# A review of minibinder mutations against Vps25

The target was vacuolar protein-sorting-associated protein 25 (Vps25) from the Candida/Lodderomyces clade: MDTAQPITLSSLSTFEFPRIHTFPPLYTKQPNQTIQQQQLESWTNIILSYCEFYKITSLTSEGQPRHSQLFSKAQFNLFPLLFENKSINRHVNADFKTTILTHLIHTKKAEYINLKRPELGIFIYWRSVVDWGNILYDYISNTGQKGTVMTLYELTKGGAGGGEIGASTEEDGLGEDNDNYNYTDYNNNNNNDDDDENLLPSELKNMDELLLIKVIQEYLVKQGKAQVLLNEYNQIGGVKIV

The starting design was a helical minibinder of 75 residues: SEEELKAHAGNLATIWEDFKDYVAKDPDMLEAFEELMEEKGLEGKIEDAIENSTEDADELALSLYQVFMEVRESH

Here is the predicted structure of the unmutated complex.
Amino acid sequence: MDTAQPITLSSLSTFEFPRIHTFPPLYTKQPNQTIQQQQLESWTNIILSYCEFYKITSLTSEGQPRHSQLFSKAQFNLFPLLFENKSINRHVNADFKTTILTHLIHTKKAEYINLKRPELGIFIYWRSVVDWGNILYDYISNTGQKGTVMTLYELTKGGAGGGEIGASTEEDGLGEDNDNYNYTDYNNNNNNDDDDENLLPSELKNMDELLLIKVIQEYLVKQGKAQVLLNEYNQIGGVKIV
Amino acid sequence: SEEELKAHAGNLATIWEDFKDYVAKDPDMLEAFEELMEEKGLEGKIEDAIENSTEDADELALSLYQVFMEVRESH
Repeated sequence: MDTAQPITLSSLSTFEFPRIHTFPPLYTKQPNQTIQQQQLESWTNIILSYCEFYKITSLTSEGQPRHSQLFSKAQFNLFPLLFENKSINRHVNADFKTTILTHLIHTKKAEYINLKRPELGIFIYWRSVVDWGNILYDYISNTGQKGTVMTLYELTKGGAGGGEIGASTEEDGLGEDNDNYNYTDYNNNNNNDDDDENLLPSELKNMDELLLIKVIQEYLVKQGKAQVLLNEYNQIGGVKIV
Repeated sequence: SEEELKAHAGNLATIWEDFKDYVAKDPDMLEAFEELMEEKGLEGKIEDAIENSTEDADELALSLYQVFMEVRESH
């Protein structure tokens, strides 16, 4: 037995999985298509609820939560596993995990972060791009910031997205920098900042910058609600919400 | 094919053991499960399909799964 109290169970809210998560046949891809569709619907609901609870907006290509700007890498290791249940000694194998994640993409509950770079992972849409865009637009409007050219950092006010900007230009070498840079900056800017008191919805404060770019370009710009200024490297240098 | 029949019977055997183990942990669920299994006449058919790799093993897997879903929704 541990001589020290585990921090995971006593210091963090823990997602309550639905009872079907303890049902062993959920973990094995069923050949019957009617059963398989029920499995996929169950996994879809579990994944969306899990990600919404922990504010996880993306998964790796292996179905693991990507590092959230809300949580350090060490905190991610404390999350209950999504695709494994040790209490019943079951896990989803790689083939079925691929089937589940592909189903989310085909039903528009997820999307590849970059189709040409599938190893970057997938966005999980417990909140749609449209809903994210409306939340951002309303925030900027309600705080009197329409018409102001703002950086991606200023839109989220967290500063922690700086590591994500580096990651968004990513080639494989940036992965190591992401681990140290993201968590260090996040902790230094931490939750005691006055930004929490400025009516910023908490989800926007630490929003994945790649998702923010997508929301701006694919929704707000197309709706005529934002204008983007590109820098000399054709990256977003400023955003003007109108 | 013979390979497909054996695969369906193997899958049925696996989920049959898993269903039995799962419901046995809750006496009210076990009672409801046994009652519904008897009403539908499934247990003997399932055991025969597992033993003999019968053609209806896949259909029986679906029937078993539907029983579980009904029991789960009641409990």

The site on the target centred on a nonpolar patch formed by Ile20, Phe23, Pro24 and Pro25, with Arg19 and Arg90 nearby. It continued through a loop carrying Gln30, Pro31 and Asn32 into a helix bearing Thr34, Ile35 and Gln38. The starting binder met this surface mainly with helices 1 and 4. All structures and effects on binding were evaluated by computation, not measured.

## Phe68→Val

Phe68→Val in binder helix 4 was probably a neutral change, according to the prediction. Valine still rested against target Phe23, suggesting that this contact did not need an aromatic partner. Binder Tyr22 lost its packing with target Thr22, and the starting design was retained.

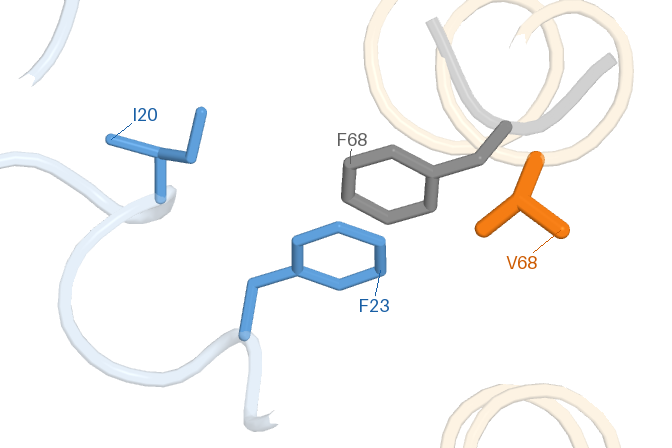
Binder Phe68→Val is shown beside target Ile20 and Phe23, with the old side chain in gray, the new one in orange and target residues in blue. Dashes in these pictures mark polar contacts in a single prediction; only those that persist from model to model count as bonds in the text.

## Tyr65→Leu

When Tyr65→Leu was introduced into helix 4, the prediction was looser binding. Tyrosine had lain against target Phe23 and Ile35, and the smaller leucine may have filled that space less well. The mutant could not be placed reliably on the target and was dropped.

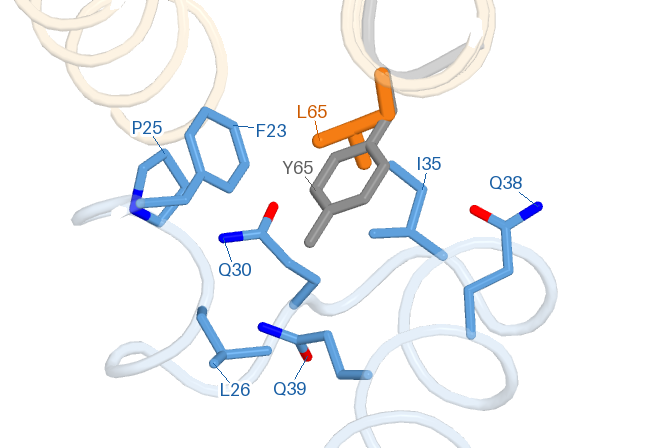
Binder Tyr65→Leu is laid onto the earlier design's pose, among target residues including Phe23, Pro25, Gln30 and Ile35.

## Asn11→Trp

In the Asn11→Trp mutant, predicted recognition of the target was poorer. This helix 1 asparagine had hydrogen-bonded to target Gln30 and leaned on Pro31. A bulky indole was probably a poor substitute for the small amide, although no dependable pose emerged to confirm this.

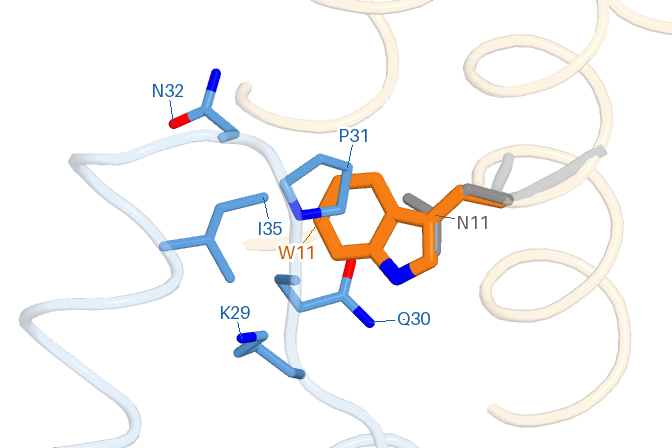
Binder Asn11→Trp is overlaid on the earlier pose near target Lys29, Gln30, Pro31, Asn32 and Ile35.

## Asn11→Leu

With Asn11→Leu on the binder, computed affinity decreased relative to the best design so far, and the pose was again uncertain. Leucine is close to asparagine in size, but its side chain cannot hydrogen-bond. Both replacements therefore pointed to a need for the polar contact with target Gln30, and Asn11 stayed.

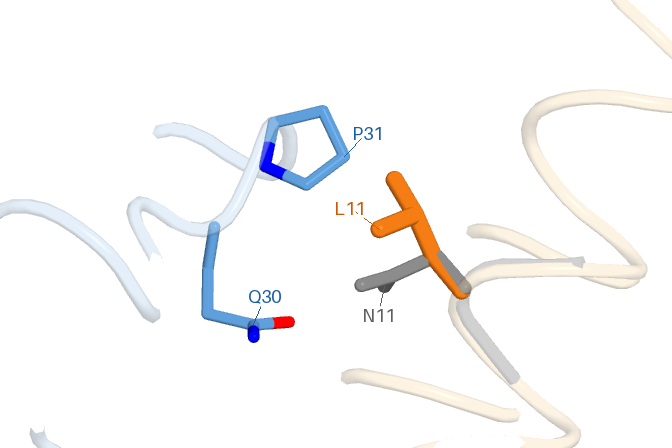
Binder Asn11→Leu is overlaid on the earlier pose beside target Gln30 and Pro31.

## Phe19→Leu and Asp58→Lys

Phe19→Leu with Asp58→Lys probably made a worse binder, as modelled. Phe19 in helix 1 had contacted target Phe23, while Asp58 in helix 4 had packed against target Asn32 and hydrogen-bonded to it. A long, positive lysine might have disrupted that bond, but without a trustworthy pose or separate mutants the blame could not be assigned. Neither mutation was kept.

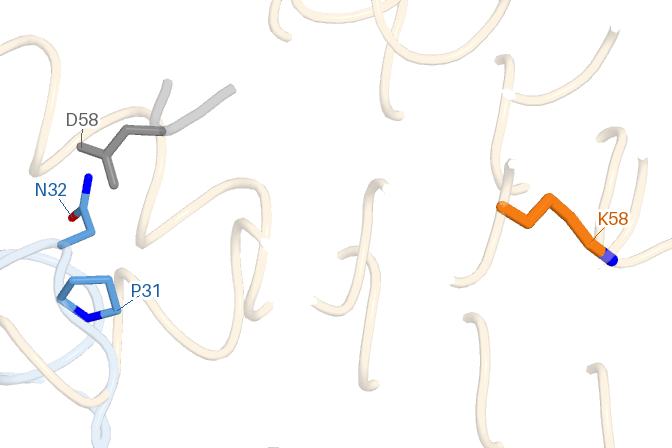
Binder Asp58→Lys is laid onto the earlier pose next to target Pro31 and Asn32.

## Phe68→Ile

On introducing Phe68→Ile, predicted binding held steady. Like valine, isoleucine preserved the nonpolar contact with target Phe23. Packing lapsed between binder Ile15 and target Pro25, and between binder Tyr22 and target Thr22, at no evident cost. The starting design remained the best so far.

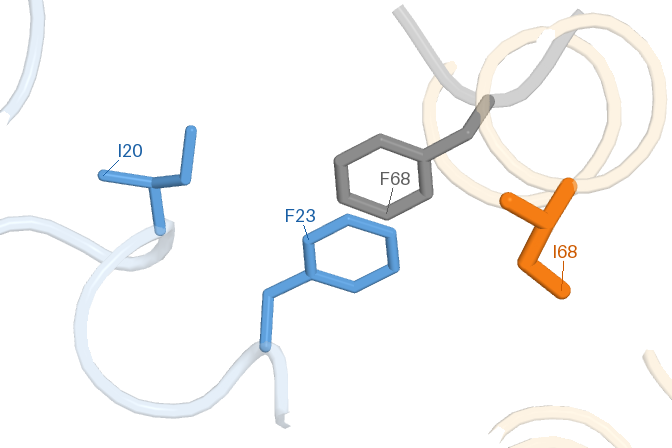
Binder Phe68→Ile is shown with target Ile20 and Phe23.

## Arg72→Ile

In the Arg72→Ile mutant, modelled recognition of the target was far better. Arginine, late in helix 4, had packed against target Ile20; isoleucine met both Ile20 and Arg19. A compact hydrophobic side chain plausibly suited Ile20, and removing a positive charge may have eased repulsion from Arg19. Although binder His8 lost contact with target Pro31, this mutant became the best design so far.

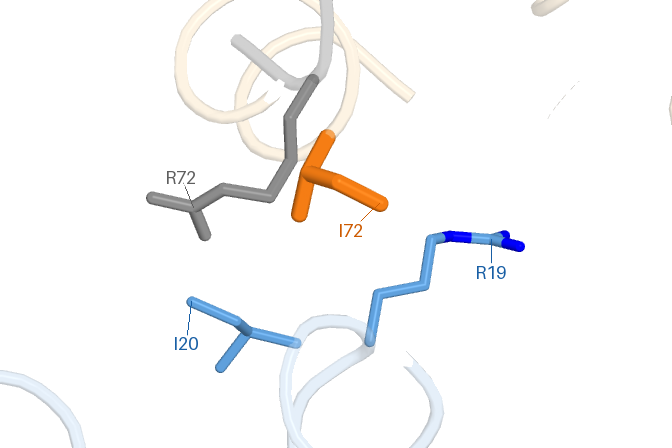
Binder Arg72→Ile is shown with target Arg19 and Ile20.

## Ile15→Thr

With Ile15→Thr added to the Ile72 design, predicted affinity fell sharply. Isoleucine in helix 1 had sat against target Pro25, whereas threonine only grazed Pro25 and Gln30. Binder Phe19 gained contact with Pro25, but binder Asp18 lost it, and binder Tyr22 came away from target Phe23. A smaller, more polar residue seemed to unsettle packing across the nonpolar patch, and Ile15 was retained.

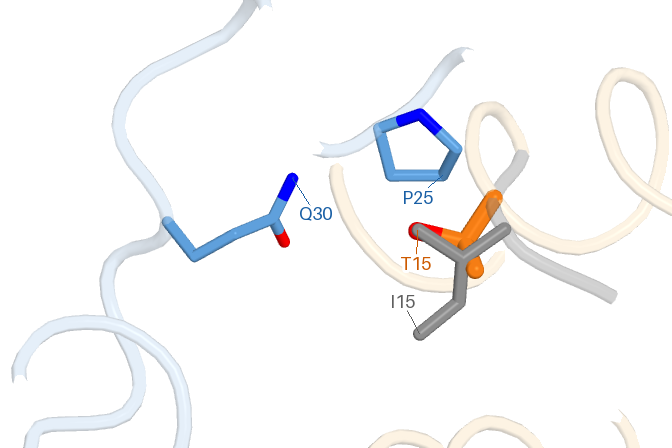
Binder Ile15→Thr is shown with target Pro25 and Gln30.

## Asp18→Glu and Phe68→Met

Asp18→Glu with Phe68→Met probably gave a better binder, by the prediction. In helix 1, the longer glutamate kept the salt bridge to target Arg90 and the contact with Pro25, but gave up Pro24. Methionine took over the packing against target Phe23. Elsewhere, binder Ile72 reached Phe23, and binder Phe19 replaced Ile15 against target Pro25.

The flexible methionine may have let helix 4 settle around Phe23, though neither mutation could be credited alone. Both were carried forward alongside Ile72.

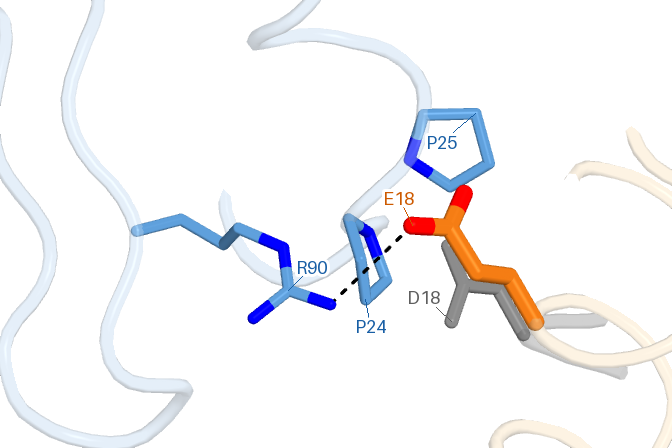
Binder Asp18→Glu is shown with target Pro24, Pro25 and Arg90.

## Gln66→Ser

When Gln66→Ser was introduced, computed binding stayed about the same. The helix 4 glutamine had only brushed target Gln38, and serine made no lasting contact with the target. The position appeared to contribute little, and the mutation was not adopted.

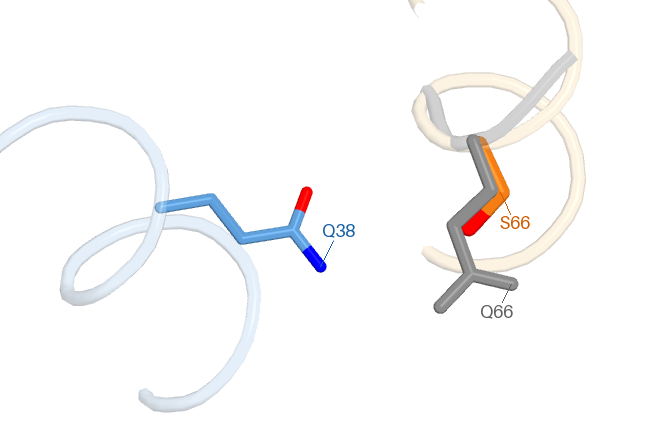
Binder Gln66→Ser is shown near target Gln38.

## Phe19→Ser

In the Phe19→Ser mutant, recognition of the target was predicted to be far better. Phenylalanine had packed against target Phe23 and Pro25, while serine scarcely reached Phe23. Binder Glu18 picked up target Pro24, and binder Asn11 lost its packing against target Pro31.

These contacts did not readily explain so large a gain. One possibility was that the bulky ring had crowded its neighbours. Ser19 joined the best design so far.

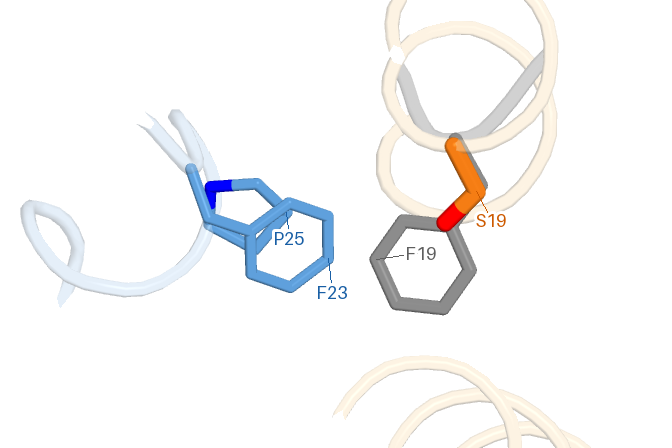
Binder Phe19→Ser is shown with target Phe23 and Pro25.

## Asp26→Trp and Tyr65→Leu

With Asp26→Trp and Tyr65→Leu on the binder, modelled affinity dropped far below that of the best design so far. Asp26, in a binder loop, had formed a salt bridge with target Arg19, which tryptophan exchanged for packing. Leu65 kept target Phe23 and Ile35 and added Pro25 and Gln30. Binder Asp28 took up a salt bridge to Arg19, and binder Tyr22 gained packing with Arg19 and a hydrogen bond to the target backbone at Ile20.

However, the hydrogen bonds from binder Asn11, Tyr22 and Asp58 to target Gln30, Thr22 and Asn32, respectively, all disappeared. Those losses may have outweighed the new contacts. Leu65 had already fared poorly alone, while the share due to Trp26 remained unknown. The pair was rejected.

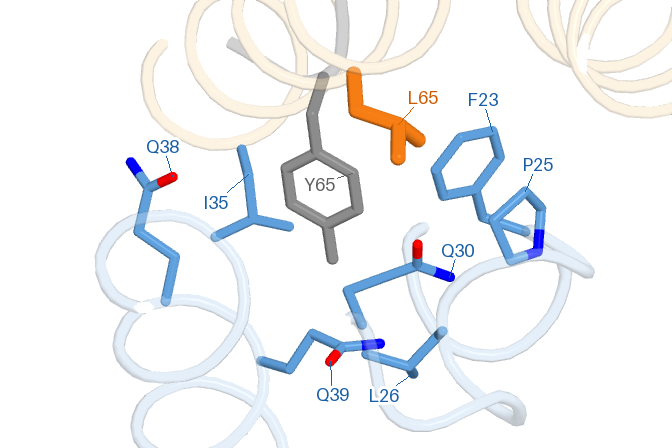
Binder Tyr65→Leu is shown among target residues including Phe23, Pro25, Gln30 and Ile35.

## Ile15→Leu and Met68→Arg

Ile15→Leu with Met68→Arg was expected to make a much worse binder. Leucine packed against target Pro25, which Ile15 by then only skimmed, and arginine still lay against target Phe23. Binder Asn11 regained target Pro31, and binder Asp58 added a backbone hydrogen bond with target Asn32. Meanwhile, binder Glu18 lost target Pro24, and binder Tyr22 lost its bond to the backbone of target Arg19.

A positive charge on the nonpolar patch was a plausible cause, but the altered branching at position 15 could also have mattered. Neither mutation went forward.

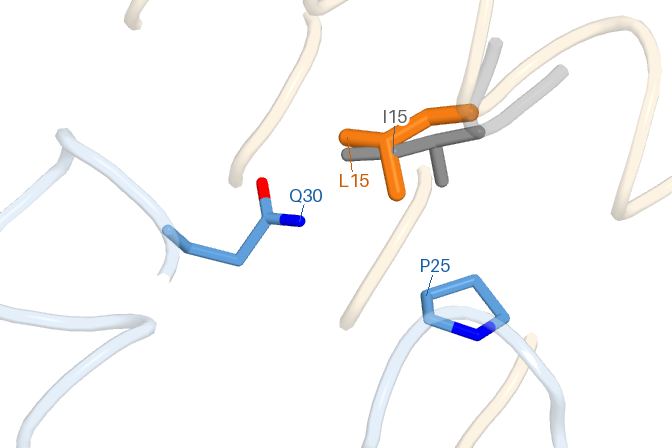
Binder Ile15→Leu is shown with target Pro25 and Gln30.

## Met29→Gln

Introducing Met29→Gln into helix 2 left predicted binding steady. Methionine had rested on target Arg19, whereas the more polar glutamine made only glancing contact. Binder Tyr22 also lost its hydrogen bonds to target Thr22 and the Arg19 backbone, suggesting that they were dispensable here. Met29 was retained.

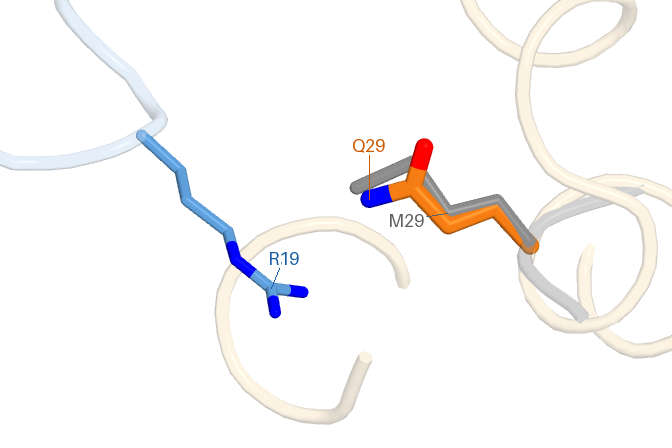
Binder Met29→Gln is shown beside target Arg19.

## His75→Tyr

In the His75→Tyr mutant, computed recognition of the target was intact. The binder's terminal histidine had by then little contact with target Arg19. The larger tyrosine ring lay against it, and binder Met69 gained contact with target Phe23. The extra packing brought no clear advantage, perhaps because a chain end is mobile, and His75 stayed.

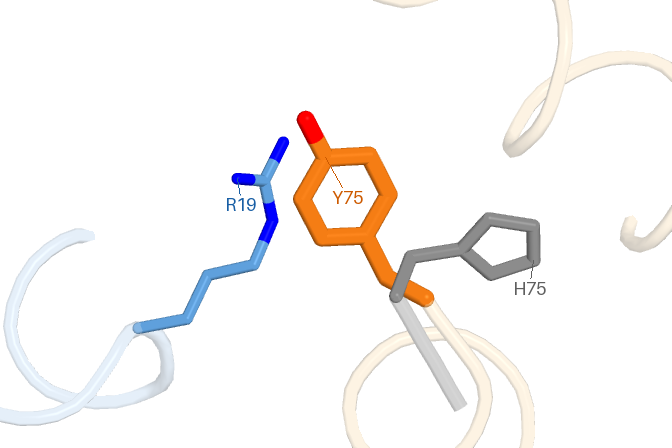
Binder His75→Tyr is shown beside target Arg19.

## The final design

The best design overall combined Asp18→Glu, Phe19→Ser, Phe68→Met and Arg72→Ile. It was predicted to bind far better than the starting design, and its interface was modelled with confidence.

Its sequence was: SEEELKAHAGNLATIWEESKDYVAKDPDMLEAFEELMEEKGLEGKIEDAIENSTEDADELALSLYQVMMEVIESH

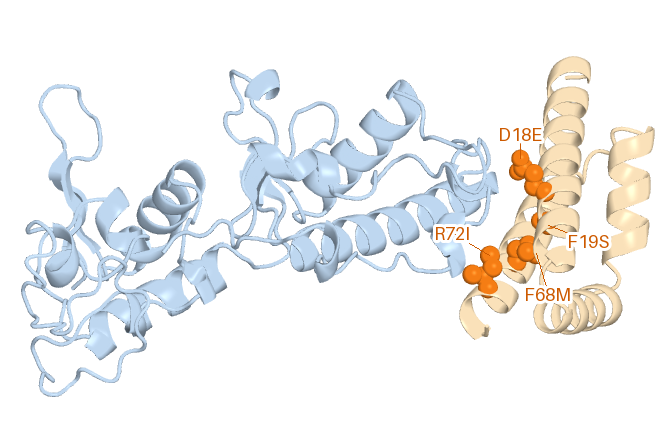
The whole final complex is shown with the target in pale blue, the binder in pale orange and the side chains that differ from the start as orange spheres.

## What this target wants from a binder

The predictions favored nonpolar coverage from helix 4. Binder Tyr65, Met68 and Ile72 gathered around target Phe23; binder Met69 and Ile72 covered target Ile20; and binder Leu62 and Tyr65 met target Ile35. Tyrosine was preferred to leucine at 65, and isoleucine strongly to arginine at 72, while position 68 accepted several hydrophobic shapes. On helix 1, they favored isoleucine over threonine at 15 and a small serine over phenylalanine at 19, with Tyr22 lying against target Thr22 and Phe23.

Around that core, the favored design kept complementary polar groups: binder Asn11 for target Gln30, binder Asp58 for target Asn32, and acidic side chains at binder positions 18 and 26 for target Arg90 and Arg19. The predictions argued against hydrophobic replacements at 11 and, less certainly because the mutations came in pairs, against positive charges at 58 or 68, tryptophan at 26 and leucine at 15. The changes tried at 29, 66 and 75 mattered little, and added contacts alone were no assurance of better predicted binding.